# Mutating a nanobody against a cyanobacterial nucleotidyltransferase domain-containing protein

Target, a nucleotidyltransferase domain-containing protein from Cyanobacteriota: MKPMPADKMQAYIETARKRQQHLQEQLRQRQTQGIELAKVAARILRETFGVSRVVLFGSILDAAAFHENSDLDIAVWDLPPADYIEAVARLLELSEFSIDLVPAELASPHVQAAIEQGMPL

Starting nanobody, numbered sequentially along the chain: QVQLVESGGGLVQAGGSLRLSCAASGNISNFIGTGWYRQTPGSQRELVATISRDGGTLAGNTNYVDSVKGRFTISGDNAKNTVYLQMSSLKPEDTAVYYCNLLTYDTRTGRLRIYWGQGTQVTVSS

Structure prediction before any mutation:
Amino acid sequence: MKPMPADKMQAYIETARKRQQHLQEQLRQRQTQGIELAKVAARILRETFGVSRVVLFGSILDAAAFHENSDLDIAVWDLPPADYIEAVARLLELSEFSIDLVPAELASPHVQAAIEQGMPL
Amino acid sequence: QVQLVESGGGLVQAGGSLRLSCAASGNISNFIGTGWYRQTPGSQRELVATISRDGGTLAGNTNYVDSVKGRFTISGDNAKNTVYLQMSSLKPEDTAVYYCNLLTYDTRTGRLRIYWGQGTQVTVSS
């Protein structure tokens, strides 16, 4: 197989570096947008649904694990089960982010561990 | 996964009645509750009625938006995996696309999952 010319290889490498830098900037902006959206969600959960505690957790907080299609994982305490449907529906209207709502009493052990490492809102 | 199919919509005169049905298929063993929402163009989906699970059946608490109390009734038929919305004394303001939903939870994680039907149009003429 013929090797790629060195000058063409260098151009490919430079293009890849620029694309990677741009992608990282976009991911950082999306991560910031997700955290700010989660704060809006927390206010709605407290004010409209009487939730006592809200924690953002999961990949949104880990730059190495976060990617463009990452969900917002939000844990809640004291959300009445009668309000689950309305709360989920209301949060899905906020943006294009996928929001996964987790009542803390339903969380599995490994999800509870992730919540403990989360960001209180 | 879960699929929901609404039926029973249509055109009706003010003061009339309709019965909407929502049939669920797929794995619903972990359902928490179900409900009806409605939406007009340019507006957010509005809660109409919900009914929660009580034991293995749709016999738990009901909740209605104030504007439909006394006129609409939500009920379930567990044998058919179907939830109904009986609508009476219909008003032009009830004109909307009606969606049913089903709330479940993922036993592996505890995450809530909501499924929606495709919607059925209800048009109430004056």

All structures and binding effects here are computed, so however believable, they remain unmeasured predictions.

## L103G

The starting nanobody is the first reference. Its L103, in CDR3, rests against the target's Y84, I85 and V88. With glycine there, the modelled interaction gets weaker. G103 only grazes I85, a residue that the binder's T50 leaves and its I114 picks up. Removing the side chain probably leaves this hydrophobic helix face poorly covered.

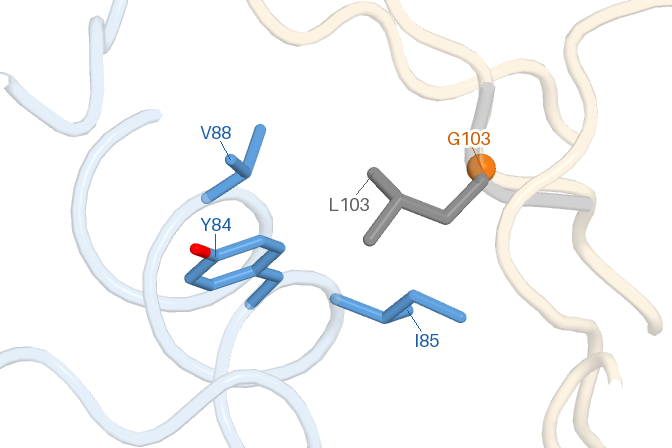
L103G beside target Y84, I85 and V88, with the old side chain in gray, the new in orange and target residues in blue. Dashes in these pictures mark polar contacts in a single prediction; only those that persist from model to model count as bonds in the text.

## T109Y

The binder's T109, also in CDR3, makes a backbone-to-backbone hydrogen bond with target S108 and lies against target V111. Tyrosine is predicted to destabilize the complex severely. No reliable binding arrangement emerges, perhaps because the ring is too large for a spot where the backbones come so close.

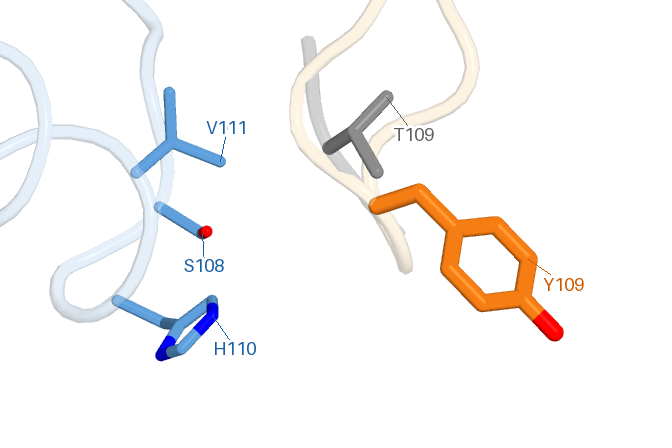
T109Y with target S108, H110 and V111.

## L103I + L112F

This candidate changes L103 together with CDR3's L112, which contacts target Y84, V88 and P103 and pairs its backbone with target L101. It is far less likely to bind, by the model, and cannot be placed with confidence. Both replacements are hydrophobic, suggesting that shape matters too, though either could be responsible.

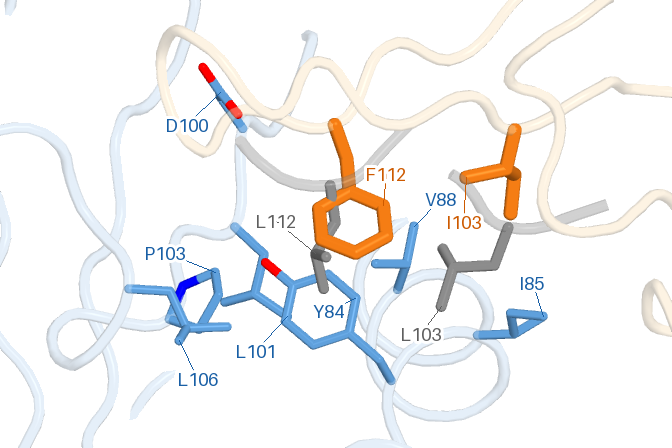
L103I + L112F among target Y84, I85, V88, L101 and P103.

## G110I + R111P

In CDR3, G110 skims target L101, V102, P103, L106, A107 and S108. Its neighbour R111 forms salt bridges with target D73 and D100 and lies along D100 and V102. The modelled interaction becomes much weaker, leaving no trustworthy structure. Proline removes the charge and restricts the backbone, while isoleucine adds bulk. Either might disrupt the loop.

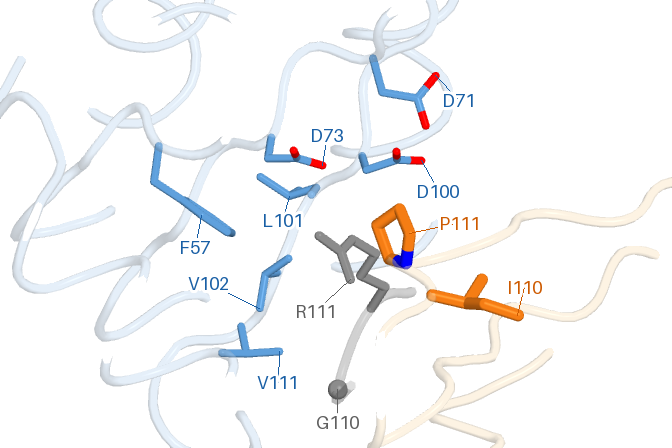
G110I + R111P near target D73, D100, L101 and V102.

## L103P + G110A

Here proline replaces the binder's leucine on target Y84, I85 and V88, and alanine replaces the glycine that brushes the target's loop. A large destabilization is predicted, and the binder's position becomes uncertain. Both mutations limit backbone freedom and could distort CDR3, but their effects cannot be separated.

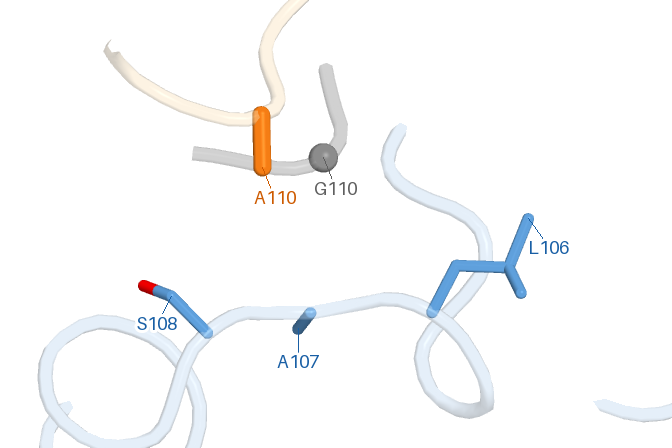
G110A beside target L106, A107 and S108.

## G33N + L103Y

G33, in CDR1, makes only glancing contact with target I85, which the binder's L103 covers along with Y84 and V88. By the model, this pair makes binding much less likely. No dependable complex results. Both new residues are larger, so crowding against the helix is plausible.

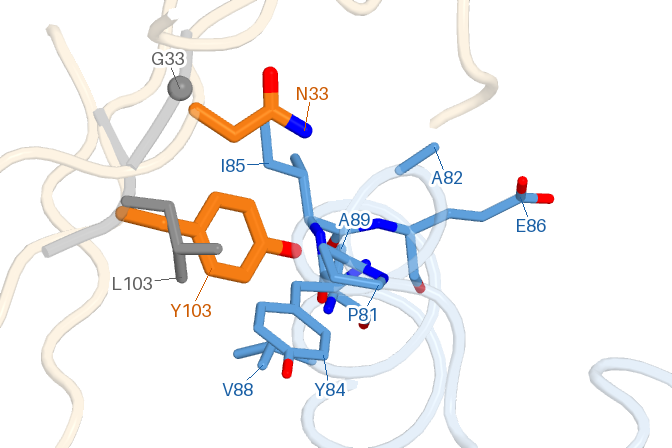
G33N + L103Y laid onto the reference's pose, near target Y84, I85 and V88.

## R108S

CDR3's R108 hydrogen-bonds through its backbone to the target's S108. Serine is predicted to stabilize the complex, and this candidate becomes the reference.

The new serine hardly reaches target S108, and binder L112 loses its backbone bond to target L101. In the framework, however, Y37 gains contact with target L92, while L47 meets target A89 and makes a backbone hydrogen bond to E93. The benefit may come from a shift in how the whole nanobody sits, since the local contacts do not explain it.

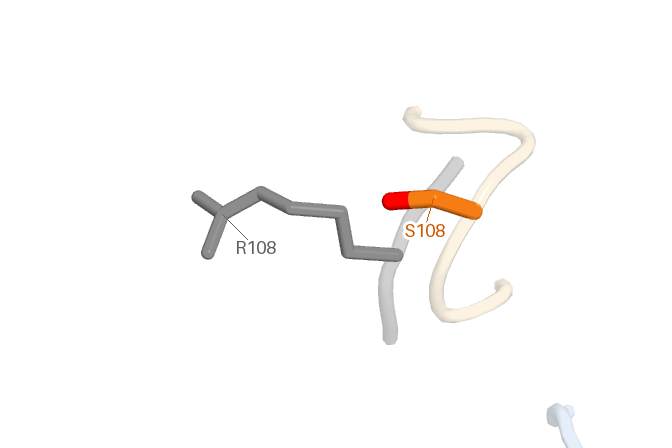
R108S, with no target residue close enough to draw.

## Y105I

The binder's Y105, in CDR3, leans on target L106 and hydrogen-bonds to its backbone. With isoleucine the modelled interaction gets stronger, so the mutation is carried forward. I105 keeps the contact with L106 and gives up the hydrogen bond. A compact aliphatic side chain may suit this leucine better, and a bond that competes with water may contribute little.

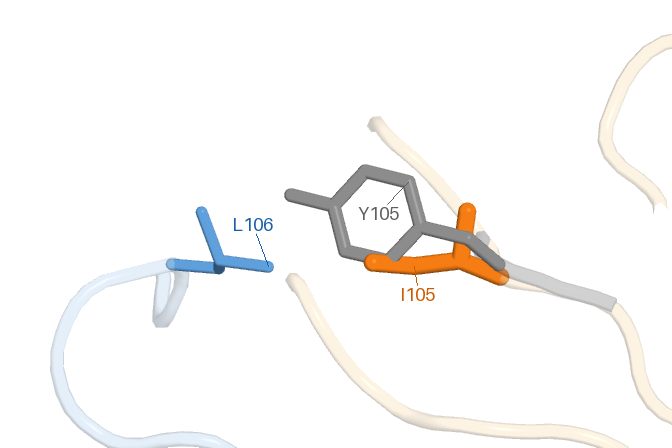
Y105I against target L106.

## S52L + I114L

S52, in CDR2, scarcely meets target A82 and I85, while CDR3's I114 sits on target V88 and L92. The candidate is more likely to bind, by the model, and both mutations join the reference.

L52 now packs against A82, and L114 adds A89 to its partners. Framework Y37 trades L92 for I85 and a hydrogen bond to target E86, L47 lets go of A89 and E93, and the backbone bond from binder S108 to target S108 returns. Fuller hydrophobic coverage of the helix is a reasonable explanation, though neither mutation can be credited alone.

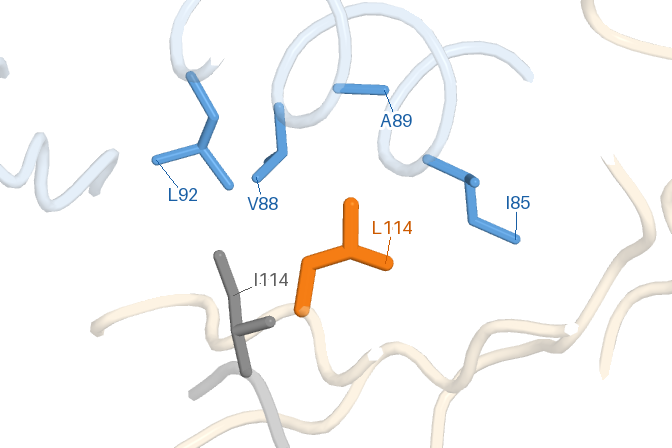
I114L with target I85, V88, A89 and L92.

## T34V

CDR1's T34 lies just within reach of target I85. Valine leaves the modelled interaction about as strong as before, and the reference stands. V34 is equally peripheral, which probably explains why exchanging a hydroxyl for a methyl matters little. Elsewhere, binder L103 gains contact with target V88, while Y37 loses its hold on I85 and E86.

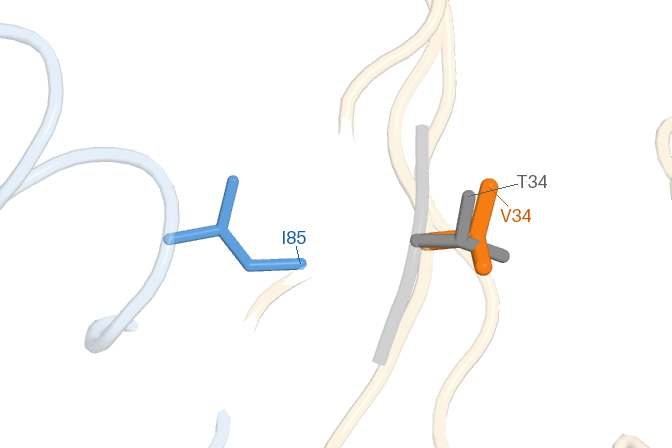
T34V beside target I85.

## L114Y

The binder's L114 covers target V88, A89 and L92. Tyrosine is predicted to destabilize the complex substantially. Y114 contacts I85, V88 and L92 and even hydrogen-bonds to the backbone of I85, but the A89 contact disappears, as does the bond from binder Y37 to target E86. The contacts hardly account for so large a loss, although the ring may fit awkwardly where leucine sits comfortably.

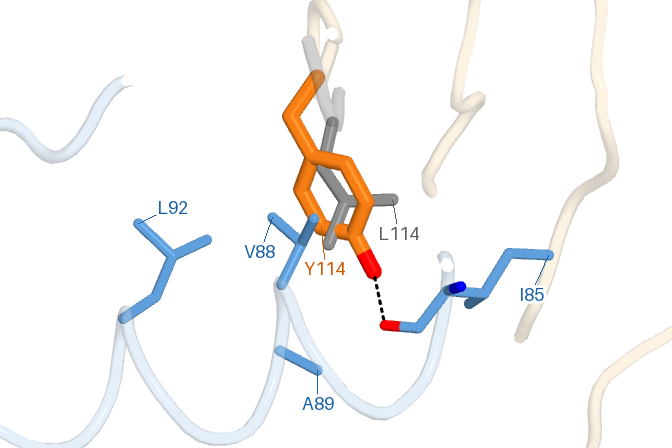
L114Y against target I85, V88, A89 and L92.

## L103V

In the current reference, binder L103 touches target Y84 and I85. Shortening it to valine makes binding less likely, by the model. V103 reaches only I85. In the framework, Y37 loses target I85 and E86, and W116 loses A89. As with glycine, the residue seems too short to span the patch.

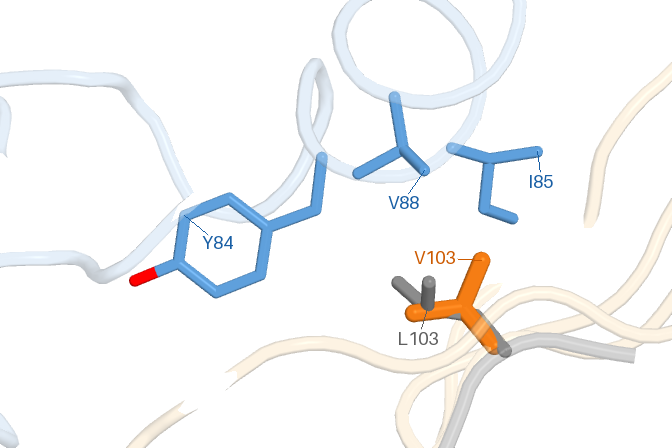
L103V with target Y84, I85 and V88.

## L103Y + I105R

These mutations replace the binder's leucine on target Y84 and I85 and its isoleucine on target L106. The modelled interaction weakens sharply, and no convincing arrangement is found. Tyrosine adds bulk, and arginine brings a charge to a nonpolar contact. This pair alone cannot show which matters more.

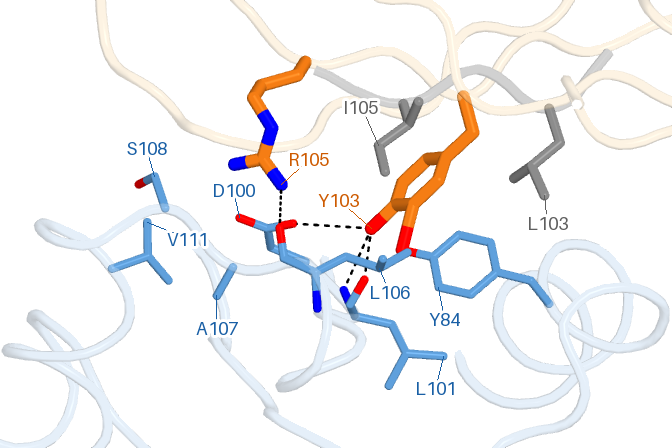
L103Y + I105R near target Y84, L101 and L106.

## L103Y

Now tyrosine is the only mutation, again replacing the binder's contact with target Y84 and I85. The complex is predicted to be greatly destabilized, and the binder's placement is unreliable. L103Y is therefore enough for a large loss, so the earlier pairs containing it say little about G33N or I105R. The site appears to need leucine's reach without having room for this ring.

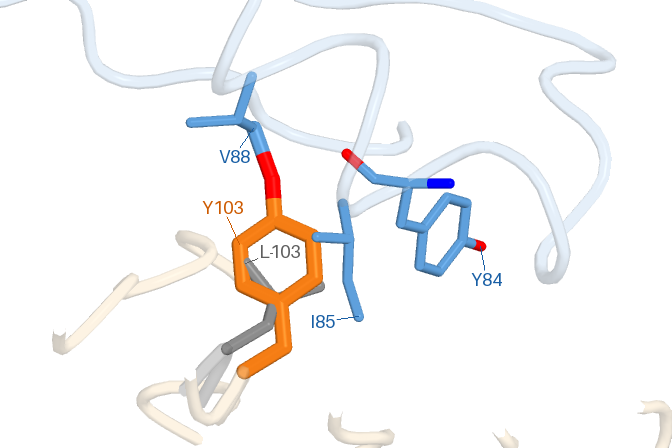
L103Y beside target Y84, I85 and V88.

## S108R

The binder's S108 makes a backbone hydrogen bond to target S108. Restoring the original arginine leaves the predicted stability essentially unchanged, and serine stays in the reference. R108 makes the same bond, which requires no particular side chain. Serine's earlier advantage may have depended on the surrounding sequence, so a gain need not persist as other mutations accumulate.

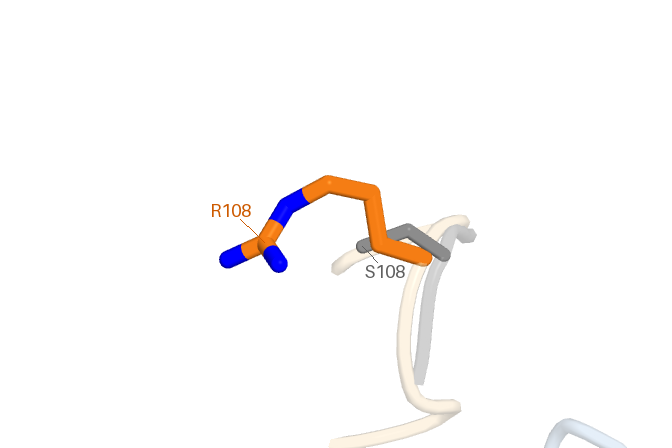
S108R, with no target residue near enough to show.

## L114K

Lysine takes the place of the binder's leucine on target V88, A89 and L92. By the model, this candidate is much less likely to bind, and it has no well-defined position on the target. Burying a charge among these nonpolar residues would be costly, which is the likely cause.

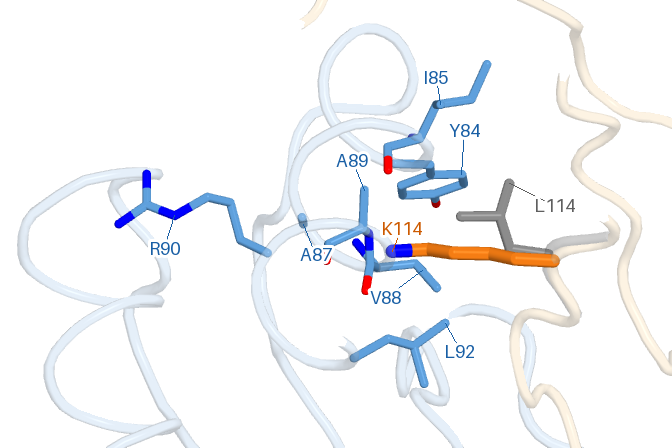
L114K laid onto the reference's pose, near target V88, A89 and L92.

## L112E + R113G

Binder L112 nestles among target Y84, V88 and P103 and, in this reference, again pairs its backbone with L101. Next to it, R113 forms a salt bridge with target D100. The modelled interaction gets far weaker, with no credible complex. Glutamate would put a negative charge in a hydrophobic site and glycine removes the salt bridge, so either could explain the loss.

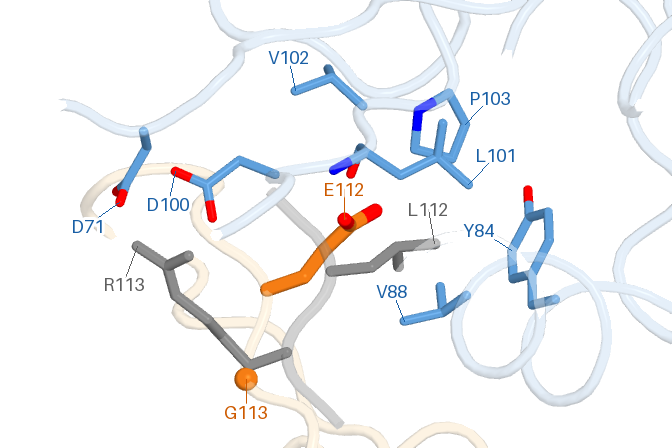
L112E + R113G laid onto the reference's pose, near target Y84, V88, D100 and P103.

## T109S

The binder's T109 bonds backbone to backbone with target S108 and touches target V111. Serine is predicted neither to stabilize nor to destabilize the complex appreciably, so the reference is kept. S109 preserves the hydrogen bond but loses V111. Together with T109Y, this suggests that a small residue maintaining the backbone pairing is sufficient.

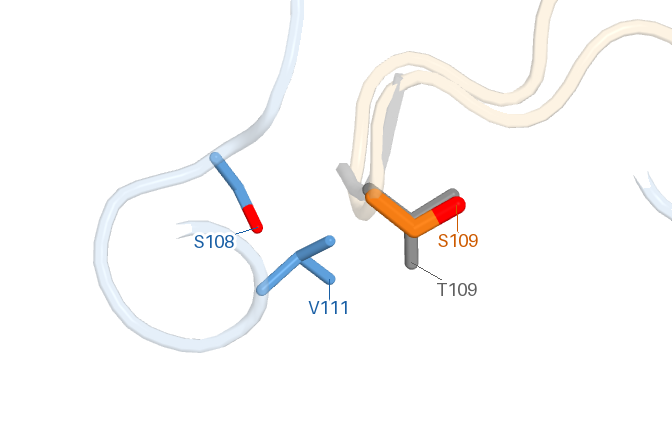
T109S with target S108 and V111.

## The resulting design

The best design carries S52L + Y105I + R108S + I114L. Its interface is modelled with confidence, and its predicted interaction is far stronger than that of the starting nanobody.

Final sequence: QVQLVESGGGLVQAGGSLRLSCAASGNISNFIGTGWYRQTPGSQRELVATILRDGGTLAGNTNYVDSVKGRFTISGDNAKNTVYLQMSSLKPEDTAVYYCNLLTIDTSTGRLRLYWGQGTQVTVSS

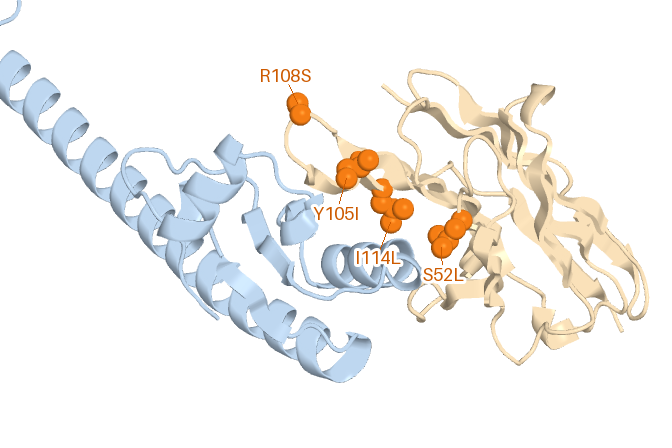
The final complex, with the target in pale blue, the binder in pale orange and the side chains that differ from the start as orange spheres.

## What this target wants from a binder

The predictions favor well-fitted aliphatic side chains on the target's helix face, formed by A82, Y84, I85, V88, A89 and L92. Binder position 103 does best with leucine, as glycine and valine seem too short and tyrosine too large. Leucine also suits position 114, where tyrosine and lysine are best avoided. L52 extends the coverage, though its benefit is seen only together with L114. Binder I32, Y37, L47, T50 and W116 complete this surface without being tested themselves.

Along the target's neighbouring strands and loop, the predictions favor keeping binder L112 against Y84, V88 and P103, R111 near the acidic D73 and D100, and R113 near D100. These residues, like G110, are changed only in pairs, so their individual importance is inferred. Isoleucine is preferred to tyrosine at binder position 105, opposite target L106. Position 109 accepts threonine or serine but not tyrosine, while position 108 ultimately tolerates either serine or arginine.

Overall, the models favor retaining CDR3's backbone hydrogen bonds and salt bridges, and keeping extra bulk and charge out of its close hydrophobic contacts.